Mutating a nanobody against a DUF402 protein

The starting design is a 126-residue nanobody that sits with its CDR2 and CDR3 loops against a DUF402 domain-containing protein from the Terrabacteria group. All structures and binding outcomes here are computer predictions, not measurements.

Target: MTVVKLAPGGAEVTRYPGVVVEAGAPAPWLAVEARWVNRLVELDGLRFETGDTLHEFFSPHDWFNAFAVFSPDGRLRGWYANVTHPATLDQATDPPTLYWHDLFLDVVALPGGALTVRDEDELAEANLAATDLTLHARIVATCDEILRRVSVRAFPFNHATQ

Starting design: QVQLQESGGGLVMTGGSLRLSCAVSGRTLSLFGMAWFRQAPGKEREFVSGMGPSGSISYSADSVKDRFTISRDKTKNTVYLQMNSLKPEDTAVYYCAAKRPGKSYEITSSGSYAYWGQGTQVTVSS

Computed backbone of the complex, before any changes:
């Protein structure tokens, strides 16, 4: 499967290979395993290191995804969750293509309980509160839902209960 | 200038309830993330409960979840902390805090908050 990230404006940011896996994802959620092959990146205490395994959870209905990041020895580094349009799957391509369309806000959740909201300034600069109030309200409400799910360890943030 | 003033603290028996209020004055109230922190004698200030970007309830520390609820009344420019099933361990000075605008903020970190009230004492007796 090919996974494609789209910027908020719709432009392609990146694409990468992934393998559909069984990771306890209830229908209609899809779990995709991907490998971090880029240089080290650190985002608010969450490290992505070359050789890390990501379990990426996508929904065709919910307005977010969530990425569990594992070190090569299987230890959970933390969670990166994106507010998005619901994922779309194009089965006409070979391999099939999964698109996720980023919508500014992100959440980093670390195993020790640290919880960070990212990119509020990018959302403000997009001026959606004035130009598309319905979309703006969806984005901020979805960010709150991610935070709630983390706090009660609801799916997908109960994955890798080690 | 943003000012925060807590009220509603006091002495309460174990198992009792209190509702703390934080009156907010100044501009741009709708842009601030709001949280409650507490500090017991001899301990570091710790996160209690906070609101996410929409202003709804989104996160509480494990020690108080299911017992404490943060809420907001925009018409009164007031944030509340409803505290139920109080325990002696909840004895502390409680602070209301508002985050500064920025690229990112860690909800549970006191360093993410630029505006603080003077605090209100809560004492839970056995």
């Amino acid at each position: 499967m090919t996974v494609v990230k789209l910027a908020p404006g719709g432009a392609e940011v990146t694409r990468y290979p992934g393998v559909v896996v069984e990771a306890g994802a209830p229908a209609p959620w899809l779990a995709v395993e991907a490998r971090w092959v880029n240089r080290l990146v650190e985002l608010d205490g969450l490290r992505f290191e070359t050789g890390d395994t990501l379990h990426e959870f996508f929904s065709p209905h919910d307005w977010f995804n969530a990425f569990a990041v594992f070190s090569p020895d299987g230890r959970l580094r933390g969670w990166y969750a994106n507010v998005t349009h619901p994922a779309t799957l194009d089965q006409a391509t070979d391999p099939p293509t999964l698109y996720w369309h980023d919508l500014f806000l992100d959440v980093v959740a670390l195993p020790g309980g640290a919880l960070t909201v990212r990119d509020e300034d990018e959302l403000a600069e997009a001026n959606l509160a004035a130009t598309d109030l319905t979309l703006h309200a969806r984005i901020v409400a979805t960010c709150d839902e991610i935070l709630r799910r983390v706090s009660v360890r609801a799916f997908p943030f109960n994955h890798a209960t080690q | 200038q943003v000012q925060l003033q807590e009220s509603g603290g006091g002495l309460v028996m174990t198992g009792g309830s209190l509702r703390l209020s934080c009156a907010v004055s100044g501009r741009t109230l709708s842009l601030f993330g709001m949280a409650w922190f507490r500090q017991a004698p001899g301990k570091e200030r710790e996160f209690v409960s906070g609101m996410g970007p929409s202003g709804s309830i989104s996160y509480s520390a494990d020690s108080v979840k299911d017992r404490f609820t943060i809420s907001r009344d925009k018409t009164k420019n007031t944030v509340y902390l409803q505290m139920n099933s109080l325990k002696p361990e909840d004895t502390a000075v409680y602070y209301c805090a508002a985050k500064r605008p920025g690229k990112s903020y860690e909800i549970t970190s006191s360093g993410s908050y630029a505006y603080w009230g003077q605090g209100t004492q809560v004492t839970v007796s056995s």

Numbering runs sequentially along each chain, without an antibody scheme. In CDR3, binder K103, Y105 and I107 make backbone hydrogen bonds along a target strand and into the acidic stretch D119 to E122. In CDR2, binder P53 and S54 rest on the target helix bearing V140, C143 and D144. Each trial mutates the running best, initially this design.

G102F: keep or toss, binding-wise? Toss; predicted binding worsens. Binder G102 only grazes target E120 and D121, and with phenylalanine the nanobody finds no reliable placement. A large hydrophobic ring probably suits this acidic spot poorly.

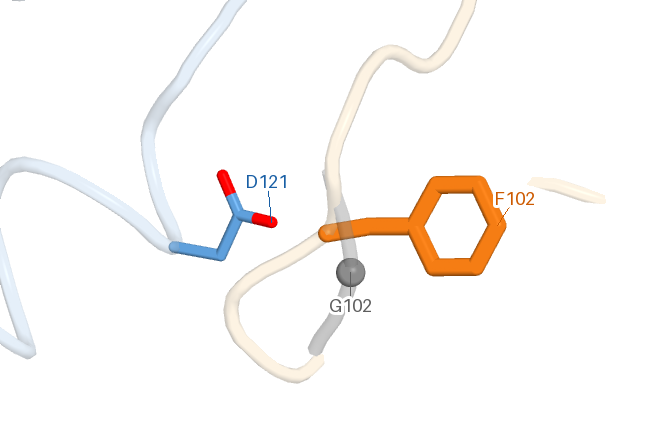
G102F beside target D121, with the old side chain gray, the new one orange and target residues blue. Here and below, any dashes link polar atoms that lie close in one sampled model; only those that persist from model to model count as bonds in the text.

What's P53S+K103G likely to do to binding? Likely diminish it. Binder P53 lies against target V140, C143 and D144, while binder K103 leans on target D121. The variant has no dependable pose, and losing either the proline's packing or the lysine's charge could be responsible.

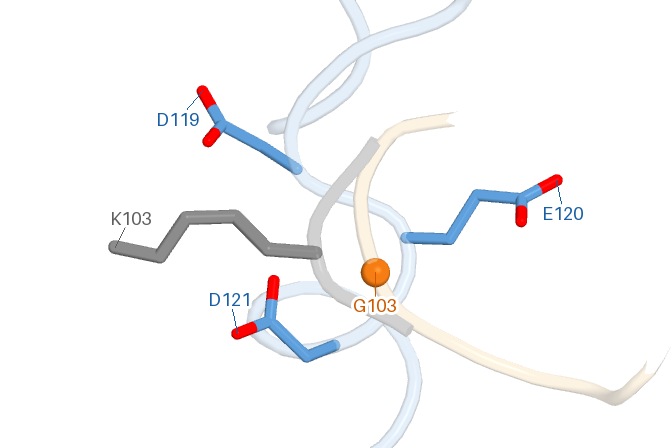
K103G with target D119, E120 and D121.

Does the S56K+E106I+T108I variant still hold onto the target as well as before? No, it is predicted to hold on less well. Binder E106 rests on target A114, while binder S56 and T108 only skim the surface. The variant cannot be placed confidently, so contacts leave the loss unexplained.

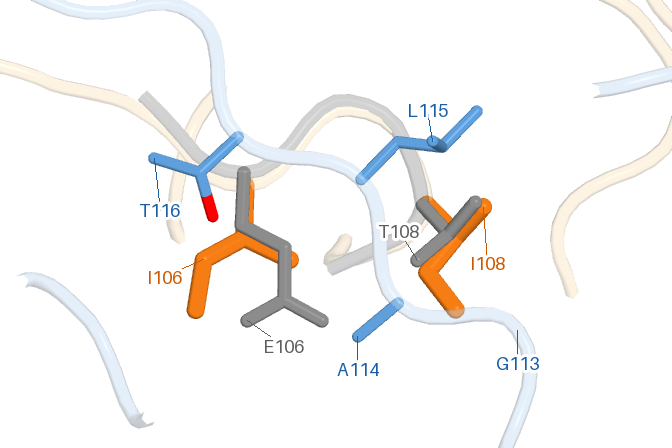
E106I+T108I along target G113 to T116.

I57S+E106T: keep or toss? Keep; predicted binding improves, making this the running best. Binder I57 has no steady contact, whereas S57 meets target D144 and forms a backbone hydrogen bond. At binder position 106, contact with target A114 gives way to a hydrogen bond with target T116. Threonine suits strands and removes a negative charge near an acidic surface, but either mutation could supply the gain.

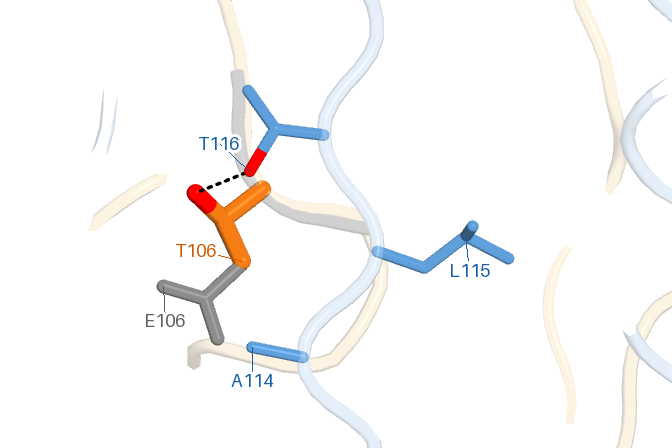
E106T with target A114, L115 and T116.

What's S54I+S104E+T108E likely to do to binding? Likely diminish it greatly. Binder S54 and S104 hydrogen-bond to target D144 and D44 respectively, and binder T108 brushes the strand. No clear pose emerges for the variant. It removes both serine hydroxyls and adds acids that the target may repel.

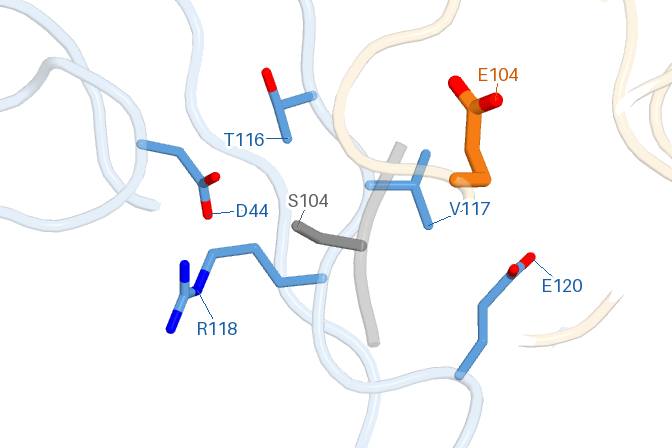
S104E near target D44, R118 and E120, with the variant laid onto the earlier design's pose.

Does the G102S variant still hold on as well as before? Yes, and even better in the prediction, so it becomes the running best. Binder S102 turns a glancing contact into backbone-to-backbone hydrogen bonds with target E120 and D121. Since these bonds use the main chain, serine may help by steadying a loop that glycine leaves flexible. Binder Y59 also trades contact with target L115 and S151 for L147 and a hydrogen bond to the backbone of D144.

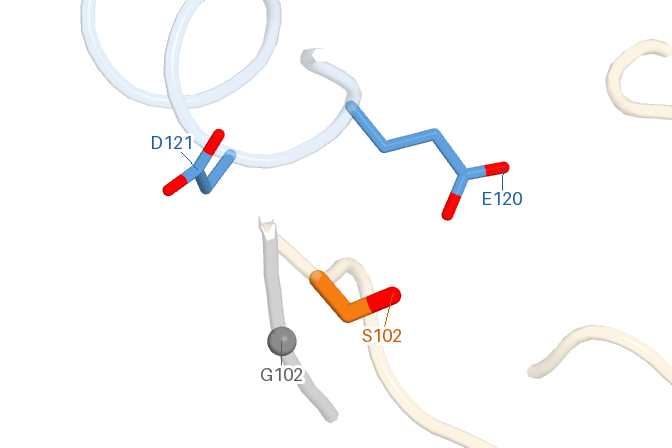
G102S with target E120 and D121.

P53E+R100E: keep or toss, binding-wise? Toss; computed binding worsens. Binder P53 nestles against target V117, V140 and C143, of which glutamate retains only V140. Binder position 100 grazes target E120 before and after. Lost packing and extra negative charge are both plausible causes.

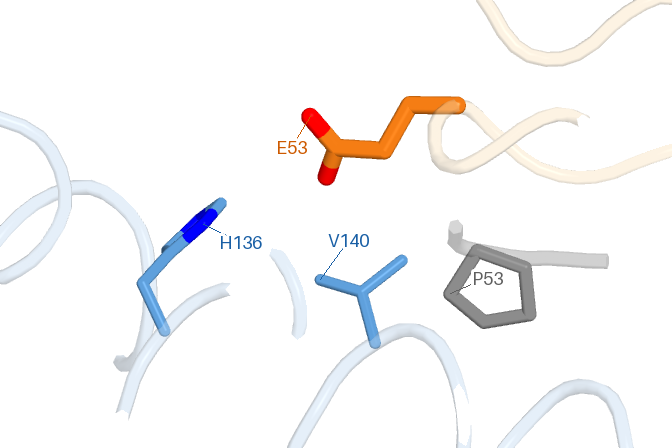
P53E near target H136 and V140, with the old binder laid onto the new pose.

What's S104Y+Y105E likely to do to binding? Likely diminish it sharply. Binder S104 hydrogen-bonds to target D44, and binder Y105 lies against target V117 and E120, hydrogen-bonding to both. The variant's placement is uncertain, but tyrosine may crowd the serine's site, and glutamate would face another acid.

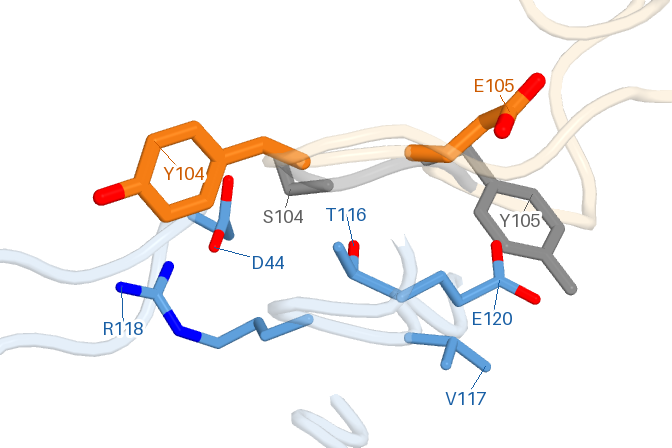
S104Y+Y105E with target D44, V117, R118 and E120.

Does the L31E+R100K+K103G variant hold on as well as the running best? No, it is predicted to hold on far less well. Binder K103 forms salt bridges with target D119 and E122, while glycine keeps only the backbone bond to D119. Binder positions 31 and 100 make little or no contact either way, which points to the lost bridges without proving them the cause.

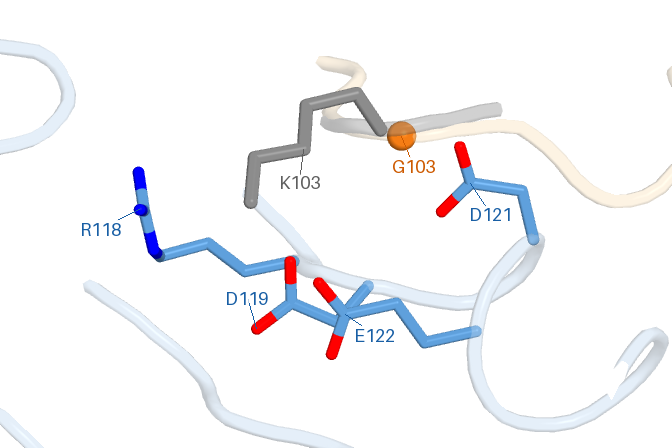
K103G with target R118, D119, D121 and E122.

S57V+K103R+Y105R: keep or toss? Keep; predicted binding improves, and all three join the running best. Binder R103 retains the bridges to target D119 and E122 and adds D121, as arginine's broad charged tip allows. Binder R105 keeps the backbone bond to target V117 and bridges to target E120, which binder K99 releases. Binder V57 still touches target D144 but loses serine's hydrogen bond. This trial alone cannot divide the credit.

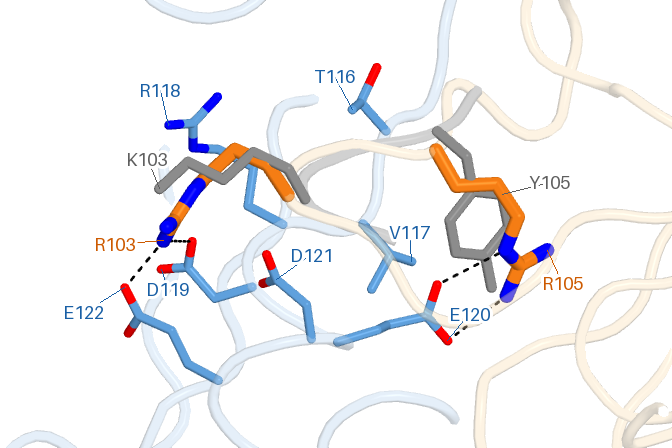
K103R+Y105R along target T116 to E122.

What's R105Y likely to do to binding? Likely diminish it greatly. The restored tyrosine lies against target V117 and E120 but cannot form a salt bridge. Binder K99 resumes its own bridge to target E120, apparently a poor substitute. This single reversal shows that the prediction depends heavily on binder R105.

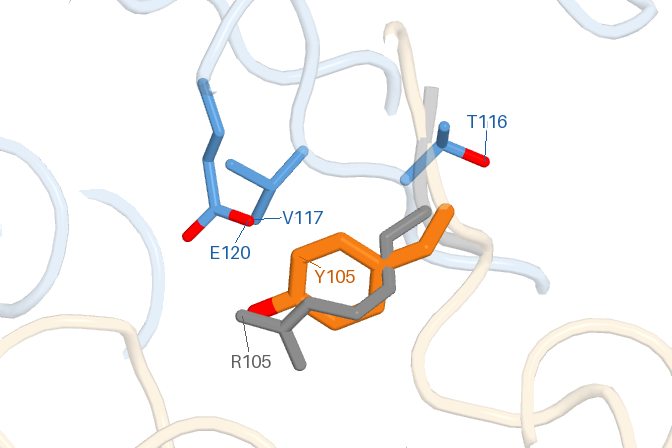
R105Y with target T116, V117 and E120.

Does the G55W+S56L+S102I variant still hold on as well? No, its modelled grip is far weaker. Binder G55 and S56 skim target D144, and binder S102 bonds to the backbone of target E120 and D121. The variant has no trustworthy pose, perhaps because bulky hydrophobic groups fit badly beside these acids.

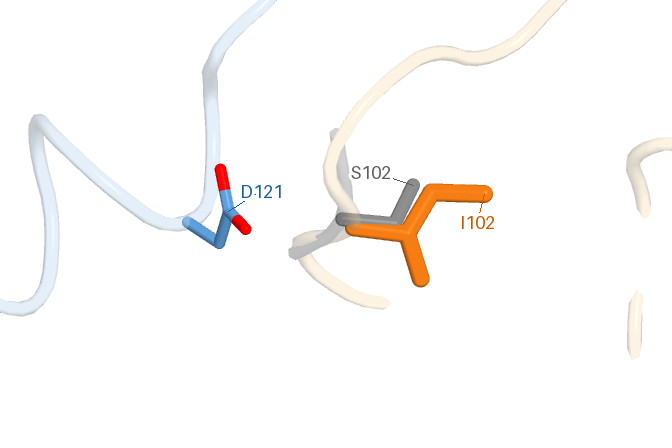
S102I beside target D121.

G33T+P53R+R105Y: keep or toss, binding-wise? Toss; predicted binding worsens. Binder P53 fits against target L105, V117, V140 and C143, whereas arginine makes only glancing contacts. Binder position 105 again loses its bridge to target E120, which the new threonine just reaches. Both losses probably contribute.

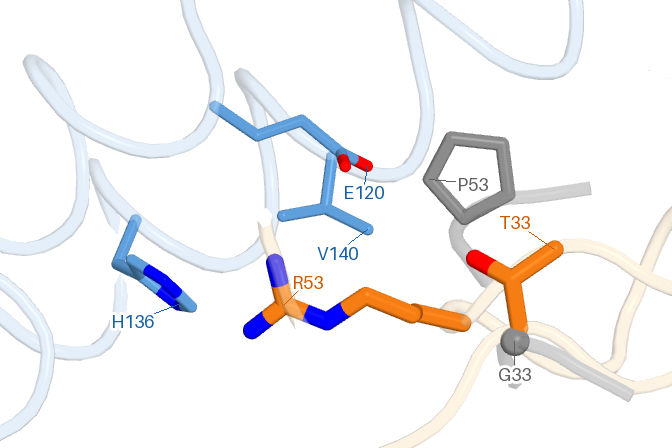
G33T+P53R near target E120, H136 and V140, with the old binder laid onto the new pose.

What's R103G+R105Y likely to do to binding? Likely diminish it severely. Both arginines' salt bridges to the target's acidic stretch disappear, and binder G103 scarcely reaches the surface. Binder S102 also loses its backbone bond to target E120, suggesting that the loop loosens.

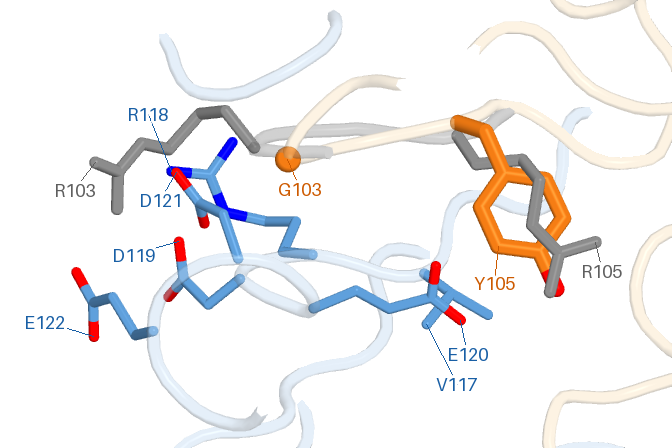
R103G+R105Y along target V117 to E122.

Does the P53R variant hold on as well as the running best? No, it is expected to hold on far less well, and it finds no reliable pose. Proline's compact ring seems to suit the nonpolar patch of target L105, V117, V140 and C143 better than a long charged chain does. The contacts do not explain why the drop is milder when G33T+R105Y accompanies this mutation.

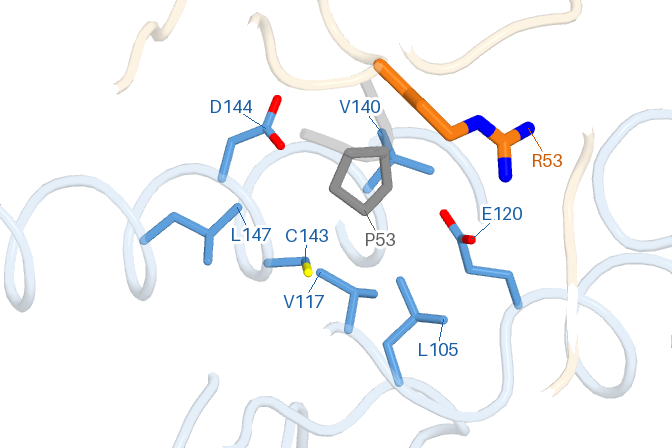
P53R among target L105, V117, V140 and C143.

R103G: keep or toss? Toss; computed binding worsens greatly. Binder G103 makes backbone bonds to target D119 and E120, but the salt bridges to target D119, D121 and E122 vanish, and binder P53 loses some packing. Backbone pairing alone seems unable to replace the charged side chain.

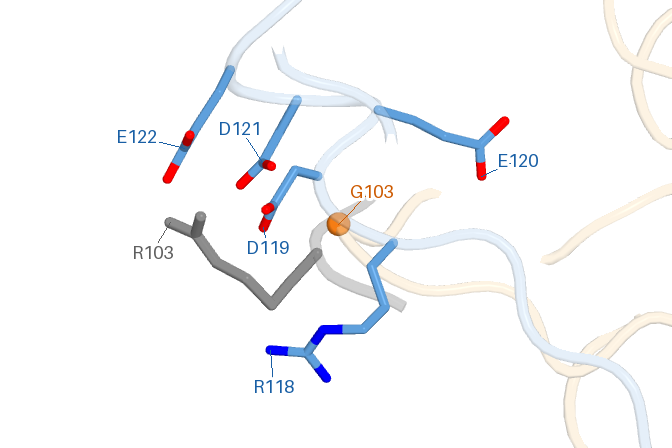
R103G along target R118 to E122.

What's P53Y+S102K+T106H likely to do to binding? Likely diminish it greatly. Binder P53 occupies the nonpolar patch, binder S102 pairs with the target's backbone, and binder T106 hydrogen-bonds to target T116. Every replacement is larger, so crowding is plausible, though there is no dependable pose to show it.

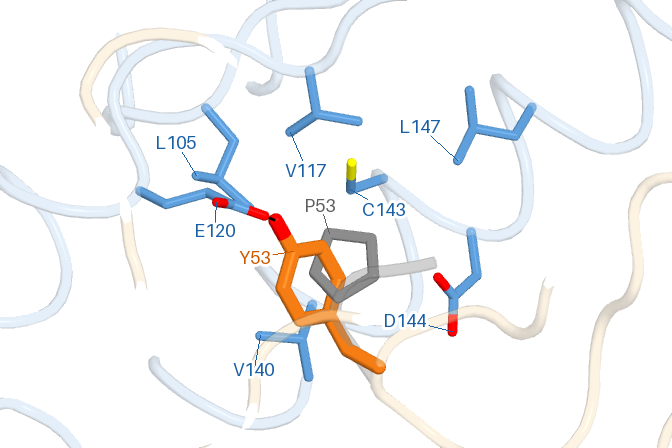
P53Y among target L105, V117, V140 and C143.

The overall best design differs from the start by I57V+G102S+K103R+Y105R+E106T. It is predicted to bind far better, with a confidently modelled interface.

Final design: QVQLQESGGGLVMTGGSLRLSCAVSGRTLSLFGMAWFRQAPGKEREFVSGMGPSGSVSYSADSVKDRFTISRDKTKNTVYLQMNSLKPEDTAVYYCAAKRPSRSRTITSSGSYAYWGQGTQVTVSS

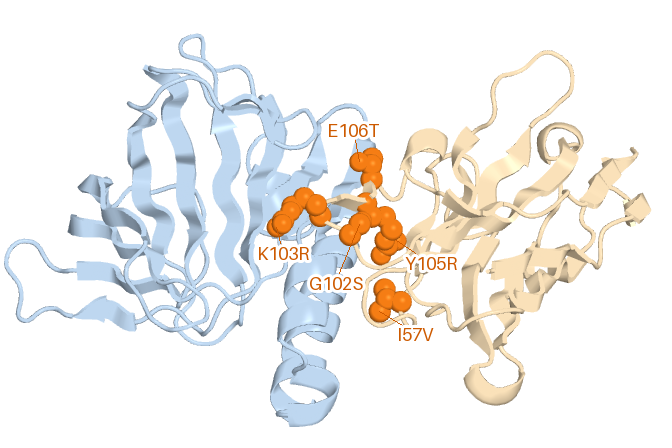
The whole final complex, with the target pale blue, the binder pale orange and side chains that differ from the start as orange spheres.

The predictions favor a CDR3 that pairs its backbone with the target from L115 to D121 and brings positive charge to the acidic stretch. Arginine is favored at binder position 103, facing target D119, D121 and E122, and at binder position 105, facing target E120. Around them, small polar residues fit: binder S102 helps on its own, while binder S104 and T106, which bond to target D44 and T116, are tested only in combinations. Binder I107, never varied, supplies hydrophobic contact with target V117 and L147.

In CDR2, the predictions favor compact binder P53 on the nonpolar patch, with binder S54 hydrogen-bonding to target D144. Serine and valine at binder position 57 both appear in improved designs. The changes to avoid are replacing binder P53, removing either arginine and putting bulk at binder position 102. Adding glutamate near this acidic surface also looks unfavorable, though that evidence comes only from combined mutations.